Side-chain replacements in a nanobody designed against a bacterial CBS domain-containing protein

The target was a bacterial CBS domain-containing protein: MEHEPLLKSLMTPFPWSIALEATADEAQALMAEHNVRHLPVTDGGELVGILTDRDLKAVLARRTDNGDGLNVRDVFLSEAFVVDIDTRLADTLLEMAERHIGSVLITRKGRLAGVLTGSDACRAFGEYLNKRFPHEPGTDAA

The starting binder was a nanobody (VHH) of 113 residues: DVQLVESGGGLVQPGGSLRLSCAASESTYTILRMAWYRQGPGEQRELVAVIGYGGSTKYADSVKGRFTISRDNAKNMVYLLMSNLRPEDTAVYYCNRGRNGPWGQGTQVTVSS

Predicted structure:
């Protein structure tokens, strides 16, 4: 009997994070370096929010300067979709779908443990389908 | 953004207690860091207490040992239990995302004999 997949199986563990006092340029550089579009935001190691590439670009687009002096604290979101690591994966994915949520922060005892994105879920389901319905050589010739 | 509304203030005698509440609007999202501030007559607004998502707390020295901040993440609520109240605790109390604004209307606490 197969076990139900867990959040920790699909999430990105030990996610890259950014400090509140970091500059917007440092945050953008970190996103580019690690090919991520979301960064958990910390203050003294404590999770305090999330920064997205989309929101950062939106703030920069509205400014009349080039973002000089802009820090993460000026642009981060202090609220996020957060679940405990023991939350059922299916419940989490359905909530993300129902509420159009692109990412979830996963905590263990209130501390950041991981990030799960809609793209992660898509990849996991695609991989499952390939294993369940493997593509045999020659069947595409039809 | 999630909106915050303060309540629970009132008139109380010195040595008394009050419990303030901070209610977030209906939302799927959790406010991760929450804080209470206060502003007395003619005074600058000051930080009173902070609570993190995981329950970590910090207090201003003037209230340490007398005030307790707590939260209920399932209800998206934050509370400030104020005990052994003193006249100098008289102020309008505000809850916030641990940032300096924007501010709501607050809730008045008056400690008077």
């Amino acid at each position: 009997m197969e076990h139900e997949p867990l959040l920790k199986s699909l999430m990105t563990p030990f996610p890259w994070s950014i400090a509140l006092e970091a500059t917007a340029d440092e945050a953008q550089a970190l996103m580019a370096e690690h090919n991520v579009r979301h960064l958990p935001v910390t203050d003294g190691g404590e999770l305090v929010g999330i920064l997205t590439d989309r929101d950062l670009k939106a703030v920069l687009a509205r400014r009349t300067d080039n973002g000089d002096g802009l820090n993460v604290r000026d642009v981060f979101l202090s609220e996020a979709f957060v679940v405990d690591i023991d939350t059922r994966l299916a419940d989490t994915l359905l909530e993300m779908a129902e509420r159009h949520i692109g990412s979830v922060l996963i905590t263990r005892k209130g501390r950041l443990a991981g990030v799960l994105t809609g793209s992660d879920a898509c990849r996991a389901f695609g991989e499952y389908l390939n294993k369940r319905f493997p593509h045999e050589p020659g069947t595409d010739a039809a | 953004d999630v909106q915050l509304v303060e309540s629970g203030g009132g008139l109380v005698q010195p040595g008394g207690s009050l419990r303030l509440s901070c209610a977030a609007s209906e939302s799927t999202y959790t406010i991760l860091r929450m804080a209470w501030y206060r502003q007395g007559p003619g005074e600058q607004r000051e930080l009173v207490a902070v609570i993190g998502y995981g329950g970590s707390t910090k207090y201003a020295d003037s209230v340490k040992g007398r005030f307790t901040i707590s939260r209920d993440n399932a209800k998206n609520m934050v509370y400030l239990l104020m005990s052994n109240l003193r006249p100098e605790d008289t102020a309008v109390y505000y809850c916030n995302r641990g940032r300096n604004g924007p501010w709501g209307q607050g809730t008045q606490v008056t400690v008077s004999s």

The site comprised target strand residues Leu47, Val48, Gly49 and Val82, the acidic Asp43 and Glu46, and a loop from Ser78 to Phe81. The binder's first complementarity-determining region (CDR1) paired backbone to backbone with that loop, with further contacts from CDR2 and CDR3. Numbering is sequential along each chain, not by an antibody scheme. All structures and binding changes were computational predictions, not observations. Each candidate was built from and compared with the best design so far, the incumbent.

The first candidate carried tryptophan in place of binder Arg33, and its predicted affinity worsened greatly. This CDR1 arginine had formed salt bridges with target Asp43 and Glu46 and rested against Val48. The variant could not be placed reliably on the target, but a bulky, neutral ring was presumably a poor substitute beside the carboxylates.

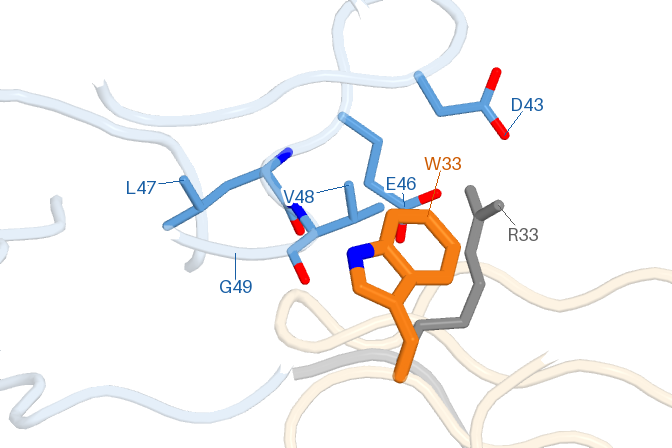
Tryptophan (orange) in place of binder Arg33 (gray), overlaid on the earlier pose, with target Asp43, Glu46 and Val48 among the residues in blue. These views use one predicted model apiece and draw its polar contacts as dashes; the text follows the consensus of the predictions, so the two can differ.

With aspartate in place of Arg97, the binder was a far weaker predicted hit than the incumbent. From CDR3, the arginine had hydrogen-bonded to target Ser78 and formed a salt bridge with Glu79. No dependable pose emerged, although reversing the charge plausibly turned attraction into repulsion.

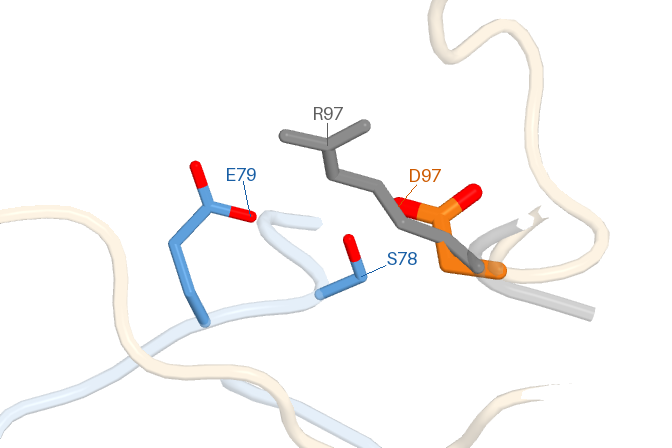
Aspartate in place of binder Arg97, overlaid on the earlier pose, with target Ser78 and Glu79.

Tyrosine in place of binder Gly52 gave a firmer modelled hold on the target. The CDR2 glycine had only grazed target Glu46, whereas tyrosine lay against Glu46 and Val48 and hydrogen-bonded to Asp43. Filling this space apparently outweighed losses elsewhere: binder Arg33 gave up its packing and salt bridge with target Asp43, and binder Thr28 its hydrogen bond to target Arg99. This candidate became the incumbent.

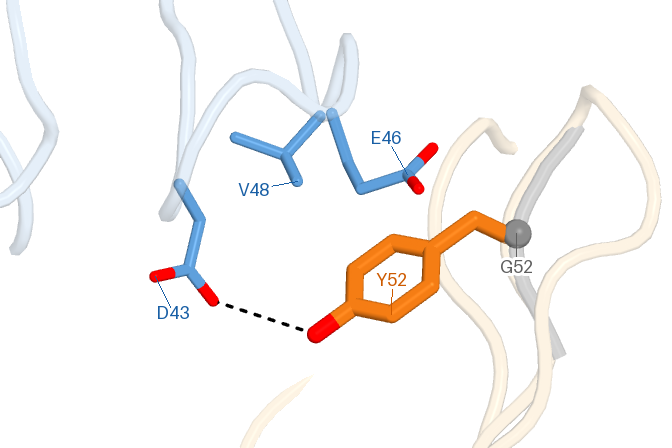
Tyrosine in place of binder Gly52, with target Asp43, Glu46 and Val48.

For serine in place of both Thr30 and Ile31, with alanine in place of Arg33, all in the binder's CDR1, the prediction was greatly weakened binding. Thr30 had shared a backbone hydrogen bond with target Ala80, Ile31 had brushed the target loop, and Arg33 had leaned on target Val48. The variant's placement was uncertain. Losing the arginine was a plausible cause, but its effect was not isolated.

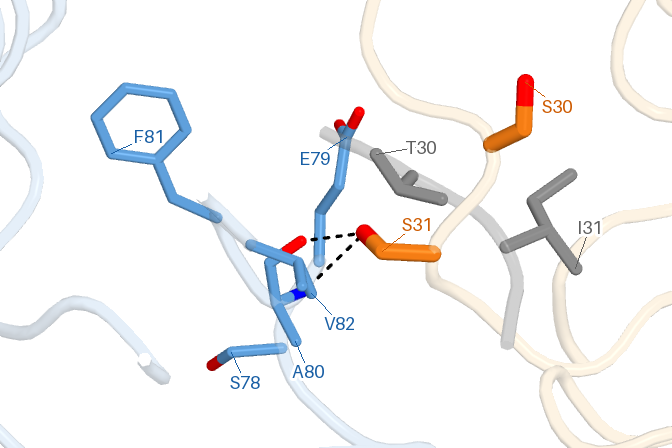
Serine in place of binder Thr30 and Ile31, with target Ser78 through Val82.

The computed consequence of asparagine in place of binder Arg33 was much weaker binding. The incumbent's arginine lay against target Val48, and the variant had no trustworthy pose. Since a large aromatic and a small polar residue both fared badly here, the position probably needed arginine's reach, its charge or both.

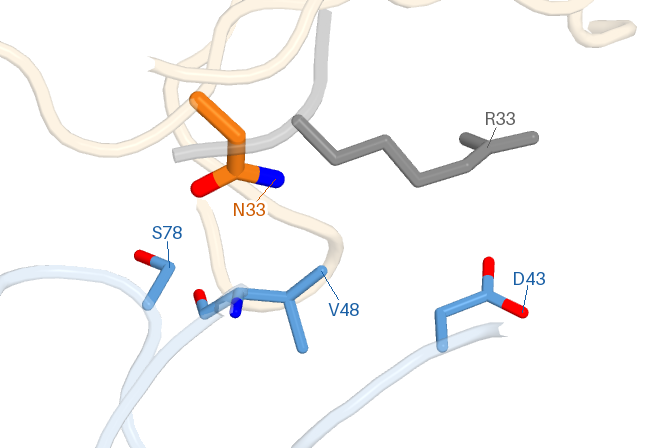
Asparagine in place of binder Arg33, with target Asp43, Val48 and Ser78.

Isoleucine in place of binder Leu32 was predicted to destabilize the complex. Both CDR1 residues nestled against target Leu47, Val48 and Gly49 and made a backbone hydrogen bond with Ser78, so the contacts did not explain the loss. Isoleucine branches nearer the backbone and may have fitted less comfortably.

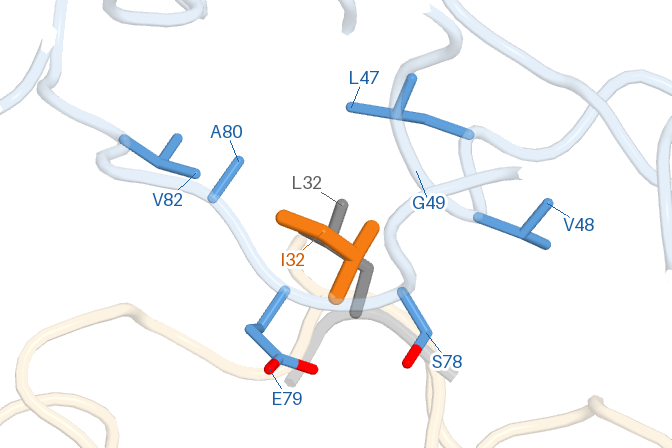
Isoleucine in place of binder Leu32, with target Leu47, Val48, Gly49 and Ser78.

With lysine in place of binder Tyr52, predicted affinity worsened. Lysine kept the contacts with target Glu46 and Val48 and exchanged the hydrogen bond to Asp43 for packing and a salt bridge, while binder Thr30 gained contact with target Val82. A broad, rigid ring seemed to serve better than a flexible cation, even among acidic neighbours.

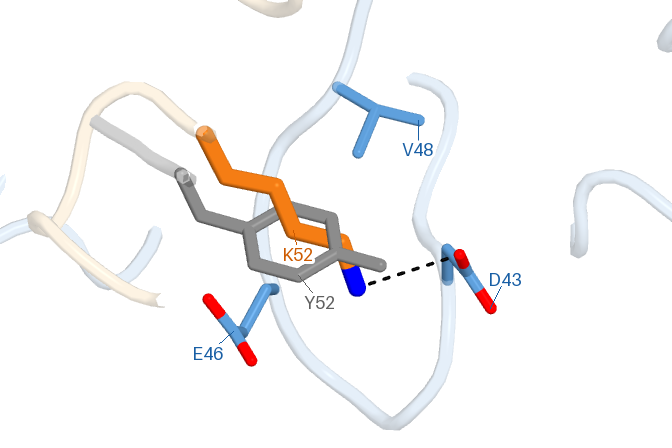
Lysine in place of binder Tyr52, with target Asp43, Glu46 and Val48.

A binder with phenylalanine in place of both Tyr29 and Tyr53, and arginine in place of Gly54, was a weaker predicted hit than the incumbent. In CDR1, Phe29 preserved the contacts with target Glu79, Ala80, Phe81 and Ile101. In CDR2, Phe53 kept target Gly110 but lost Val82 and Thr107. Binder Arg54 formed a salt bridge with target Glu46 but also pressed against Gly110 and the like-charged Arg111. Either CDR2 change could have been responsible, and new contacts from binder Thr28 and Thr30 did not compensate.

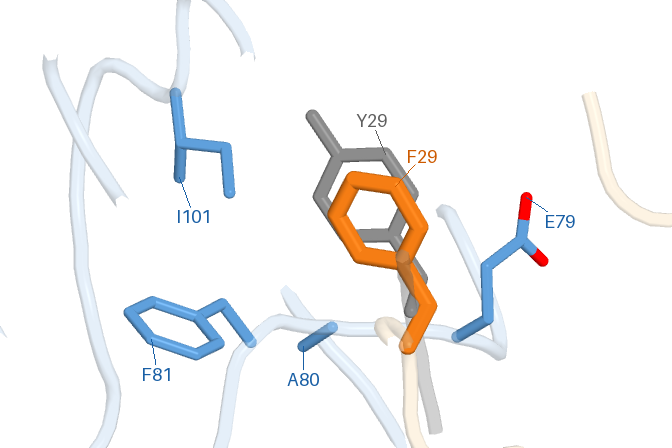
Phenylalanine in place of binder Tyr29, with target Glu79, Ala80, Phe81 and Ile101.

Arginine in place of Thr30, tryptophan in place of Leu32 and asparagine in place of Tyr52 left the binder's modelled hold far looser. The original residues had supplied backbone bonds to target Ala80 and Ser78, a hydrogen bond to Asp43 and packing around Val48. Crowding in CDR1 and loss of the CDR2 ring were both possible causes, but there was no reliable structure to examine.

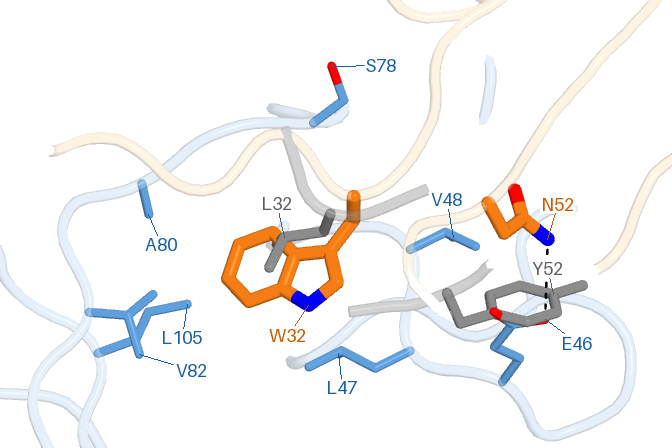
Tryptophan in place of binder Leu32 and asparagine in place of Tyr52, with target Glu46, Leu47, Val48 and Ser78.

For serine in place of binder Thr30, tryptophan in place of Tyr52 and isoleucine in place of Tyr53, the prediction was sharply weakened binding. In the incumbent, Tyr52 had covered target Glu46 and Val48, and Tyr53 had covered target Val82, Thr107 and Gly110. Reshaping both may have spoiled the fit of CDR2, although the pose was unresolved and no single replacement could be blamed.

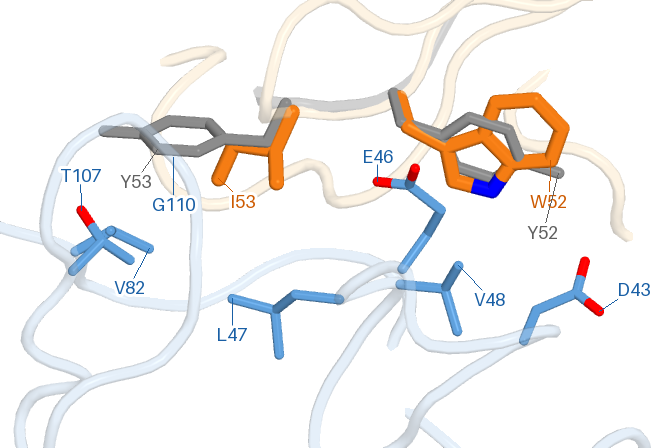
Tryptophan in place of binder Tyr52 and isoleucine in place of Tyr53, overlaid on the earlier pose, with target Glu46, Val48, Val82, Thr107 and Gly110.

Alanine in place of binder Ile31 roughly preserved predicted binding. Either residue only skimmed target Ser78 and Glu79, suggesting that this side chain contributed little. Binder Thr28 regained its hydrogen bond to target Arg99, while binder Arg97 lost its packing against target Ser78. The replacement was not carried forward.

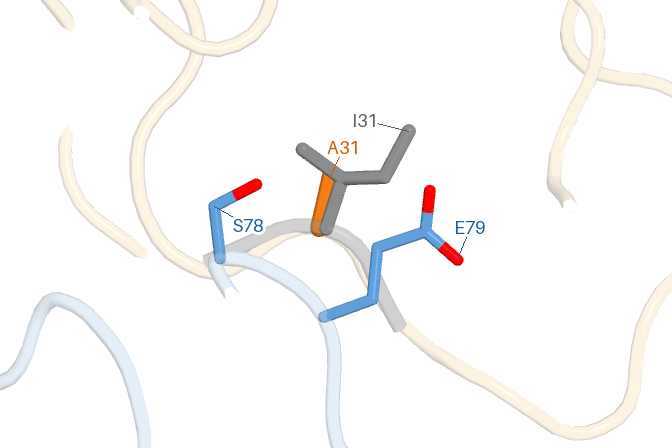
Alanine in place of binder Ile31, with target Ser78 and Glu79.

Isoleucine in place of binder Thr28 left the computed stability of the complex about unchanged. The larger CDR1 side chain still met target Arg99 and also reached Ile101. This added nonpolar contact brought no evident benefit, and the incumbent stayed.

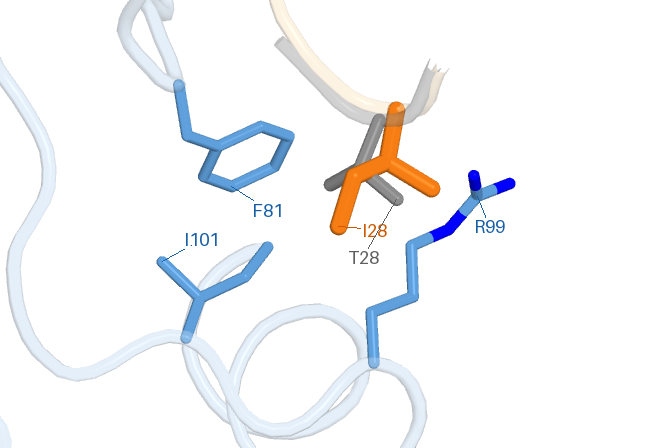
Isoleucine in place of binder Thr28, with target Phe81, Arg99 and Ile101.

With lysine in place of binder Ser56, predicted affinity was essentially maintained. The CDR2 serine had hydrogen-bonded to target Glu46, whereas lysine lay against it without forming a salt bridge, and binder Thr30 gained contact with target Val82. The hydrogen bond appeared replaceable, but serine was retained.

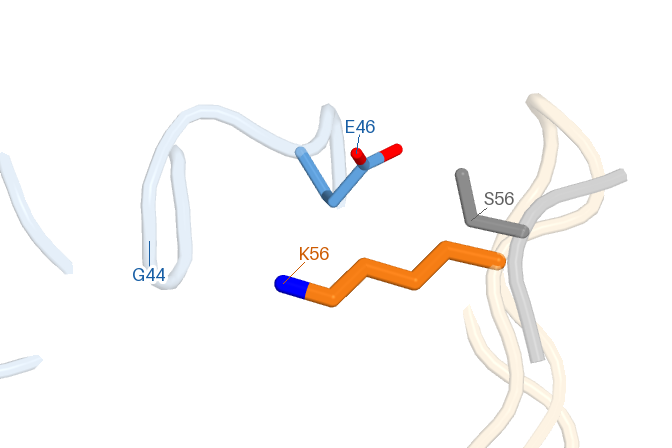
Lysine in place of binder Ser56, with target Gly44 and Glu46.

The binder with phenylalanine in place of Gly54 was a weaker predicted hit than the incumbent. Glycine had scarcely reached target Gly110, while the ring contacted Leu47, Thr107, Gly110 and Arg111, and binder Arg33 recovered its salt bridge with target Asp43. However, binder Tyr53 lost target Thr107 and Gly110, suggesting that the new ring competed with its neighbour for the same surface.

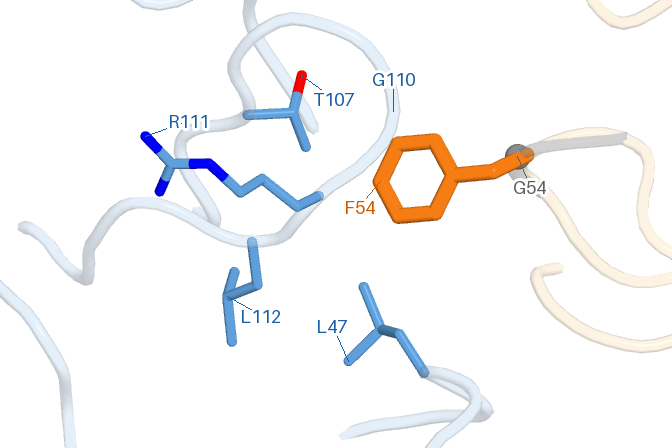
Phenylalanine in place of binder Gly54, with target Leu47, Thr107, Gly110 and Arg111.

Isoleucine in place of binder Thr30 made the modelled hold firmer. The backbone hydrogen bond with target Ala80 persisted, and binder Thr28 regained its hydrogen bond to target Arg99. That bond had also returned in candidates that did not improve, so the contacts left the gain largely unexplained. Isoleucine may have offered a more suitable nonpolar surface while still favoring an extended backbone. This candidate, carrying Ile30 and Tyr52, became the incumbent.

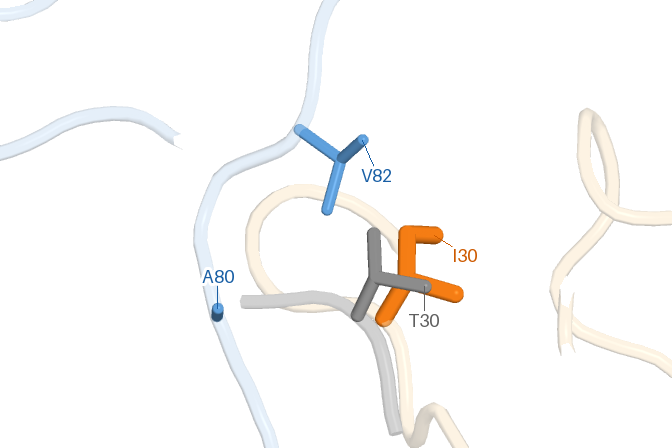
Isoleucine in place of binder Thr30, with target Ala80 and Val82.

For isoleucine in place of binder Thr28, threonine in place of Ile30 and serine in place of Tyr53, the prediction was much weaker binding. Ile28 touched target Arg99 without the hydrogen bond, and Thr30 kept the backbone bond to target Ala80 and touched Val82. Ser53 made no lasting contact where tyrosine had spanned target Val82, Thr107 and Gly110. Binder Arg33 approached the like-charged target Arg73, while binder Tyr52 gained packing and Lys58 a salt bridge with target Asp43. Removing the ring and undoing the gain at position 30 probably both contributed.

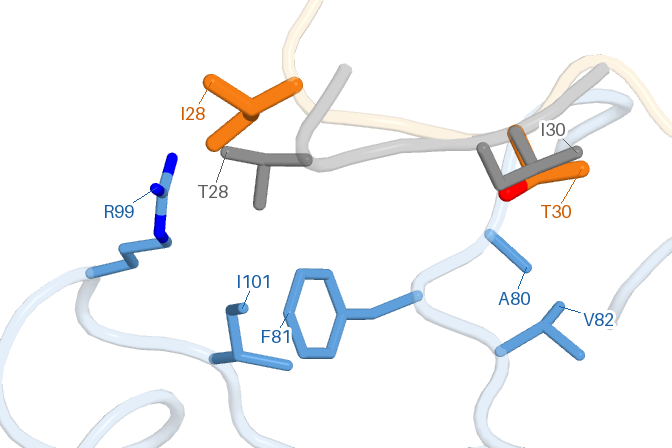
Isoleucine in place of binder Thr28 and threonine in place of Ile30, with target Ala80, Val82, Arg99 and Ile101.

The computed consequence of tyrosine in place of binder Thr28, tryptophan in place of binder Arg99 and glycine in place of binder Asn100 was strengthened binding. Tyr28 gave up the hydrogen bond to target Arg99 but lay against both it and Ile101. In CDR3, the arginine had only grazed target Arg73, whereas tryptophan settled on the hydrophobic target residues Leu20, Val48 and Phe76. Neither residue at binder position 100 made steady contact. Covering that patch was a plausible source of the gain, although no replacement was tested alone. All three were kept.

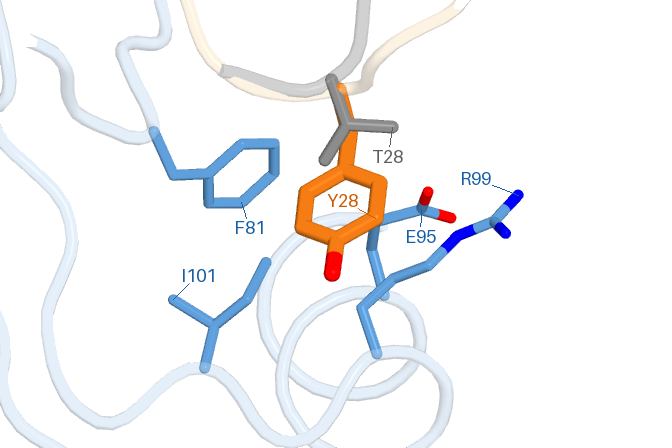
Tyrosine in place of binder Thr28, with target Phe81, Glu95, Arg99 and Ile101.

That candidate was the best design overall: DVQLVESGGGLVQPGGSLRLSCAASESYYIILRMAWYRQGPGEQRELVAVIYYGGSTKYADSVKGRFTISRDNAKNMVYLLMSNLRPEDTAVYYCNRGWGGPWGQGTQVTVSS

It differed from the start by Tyr28, Ile30, Tyr52, Trp99 and Gly100. Its predicted binding was far better than that of the starting nanobody, and its interface was modelled with moderate confidence.

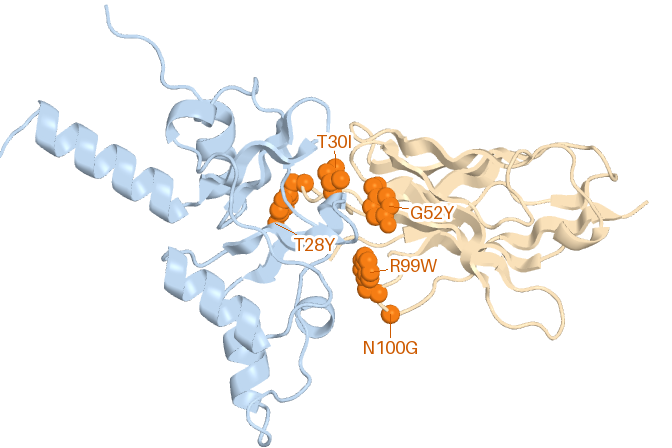
The final complex, with the target in pale blue, the binder in pale orange and the side chains that differ from the start as orange spheres.

Taken together, the predictions favored a binder whose CDR1 backbone paired with target Ser78 and Ala80, with isoleucine rather than threonine at binder position 30 and leucine rather than isoleucine at 32. They favored arginine at binder position 33, against target Val48, and at 97, engaging target Ser78 and Glu79. Tyrosine suited binder positions 52 and 53, the former covering target Glu46 and Val48, although its hydrogen bond to Asp43 was absent from the final model, and the latter covering target Val82, Thr107 and Gly110. Binder Tyr28, Trp99 and Gly100 were favored as a set that extended aromatic packing. Binder Tyr29 lined the target loop but was never varied alone, and positions 31 and 56 tolerated the single replacements tried.

The predictions disfavored replacing binder Arg33, placing an acid at 97, or adding a bulky residue at 54, and every combination that removed Tyr53 fared worse. New salt bridges to target Asp43 or Glu46 were not enough to improve any candidate. The modelled gains came with aromatic or nonpolar side chains that left the backbone pairing and the neighbouring packing largely intact.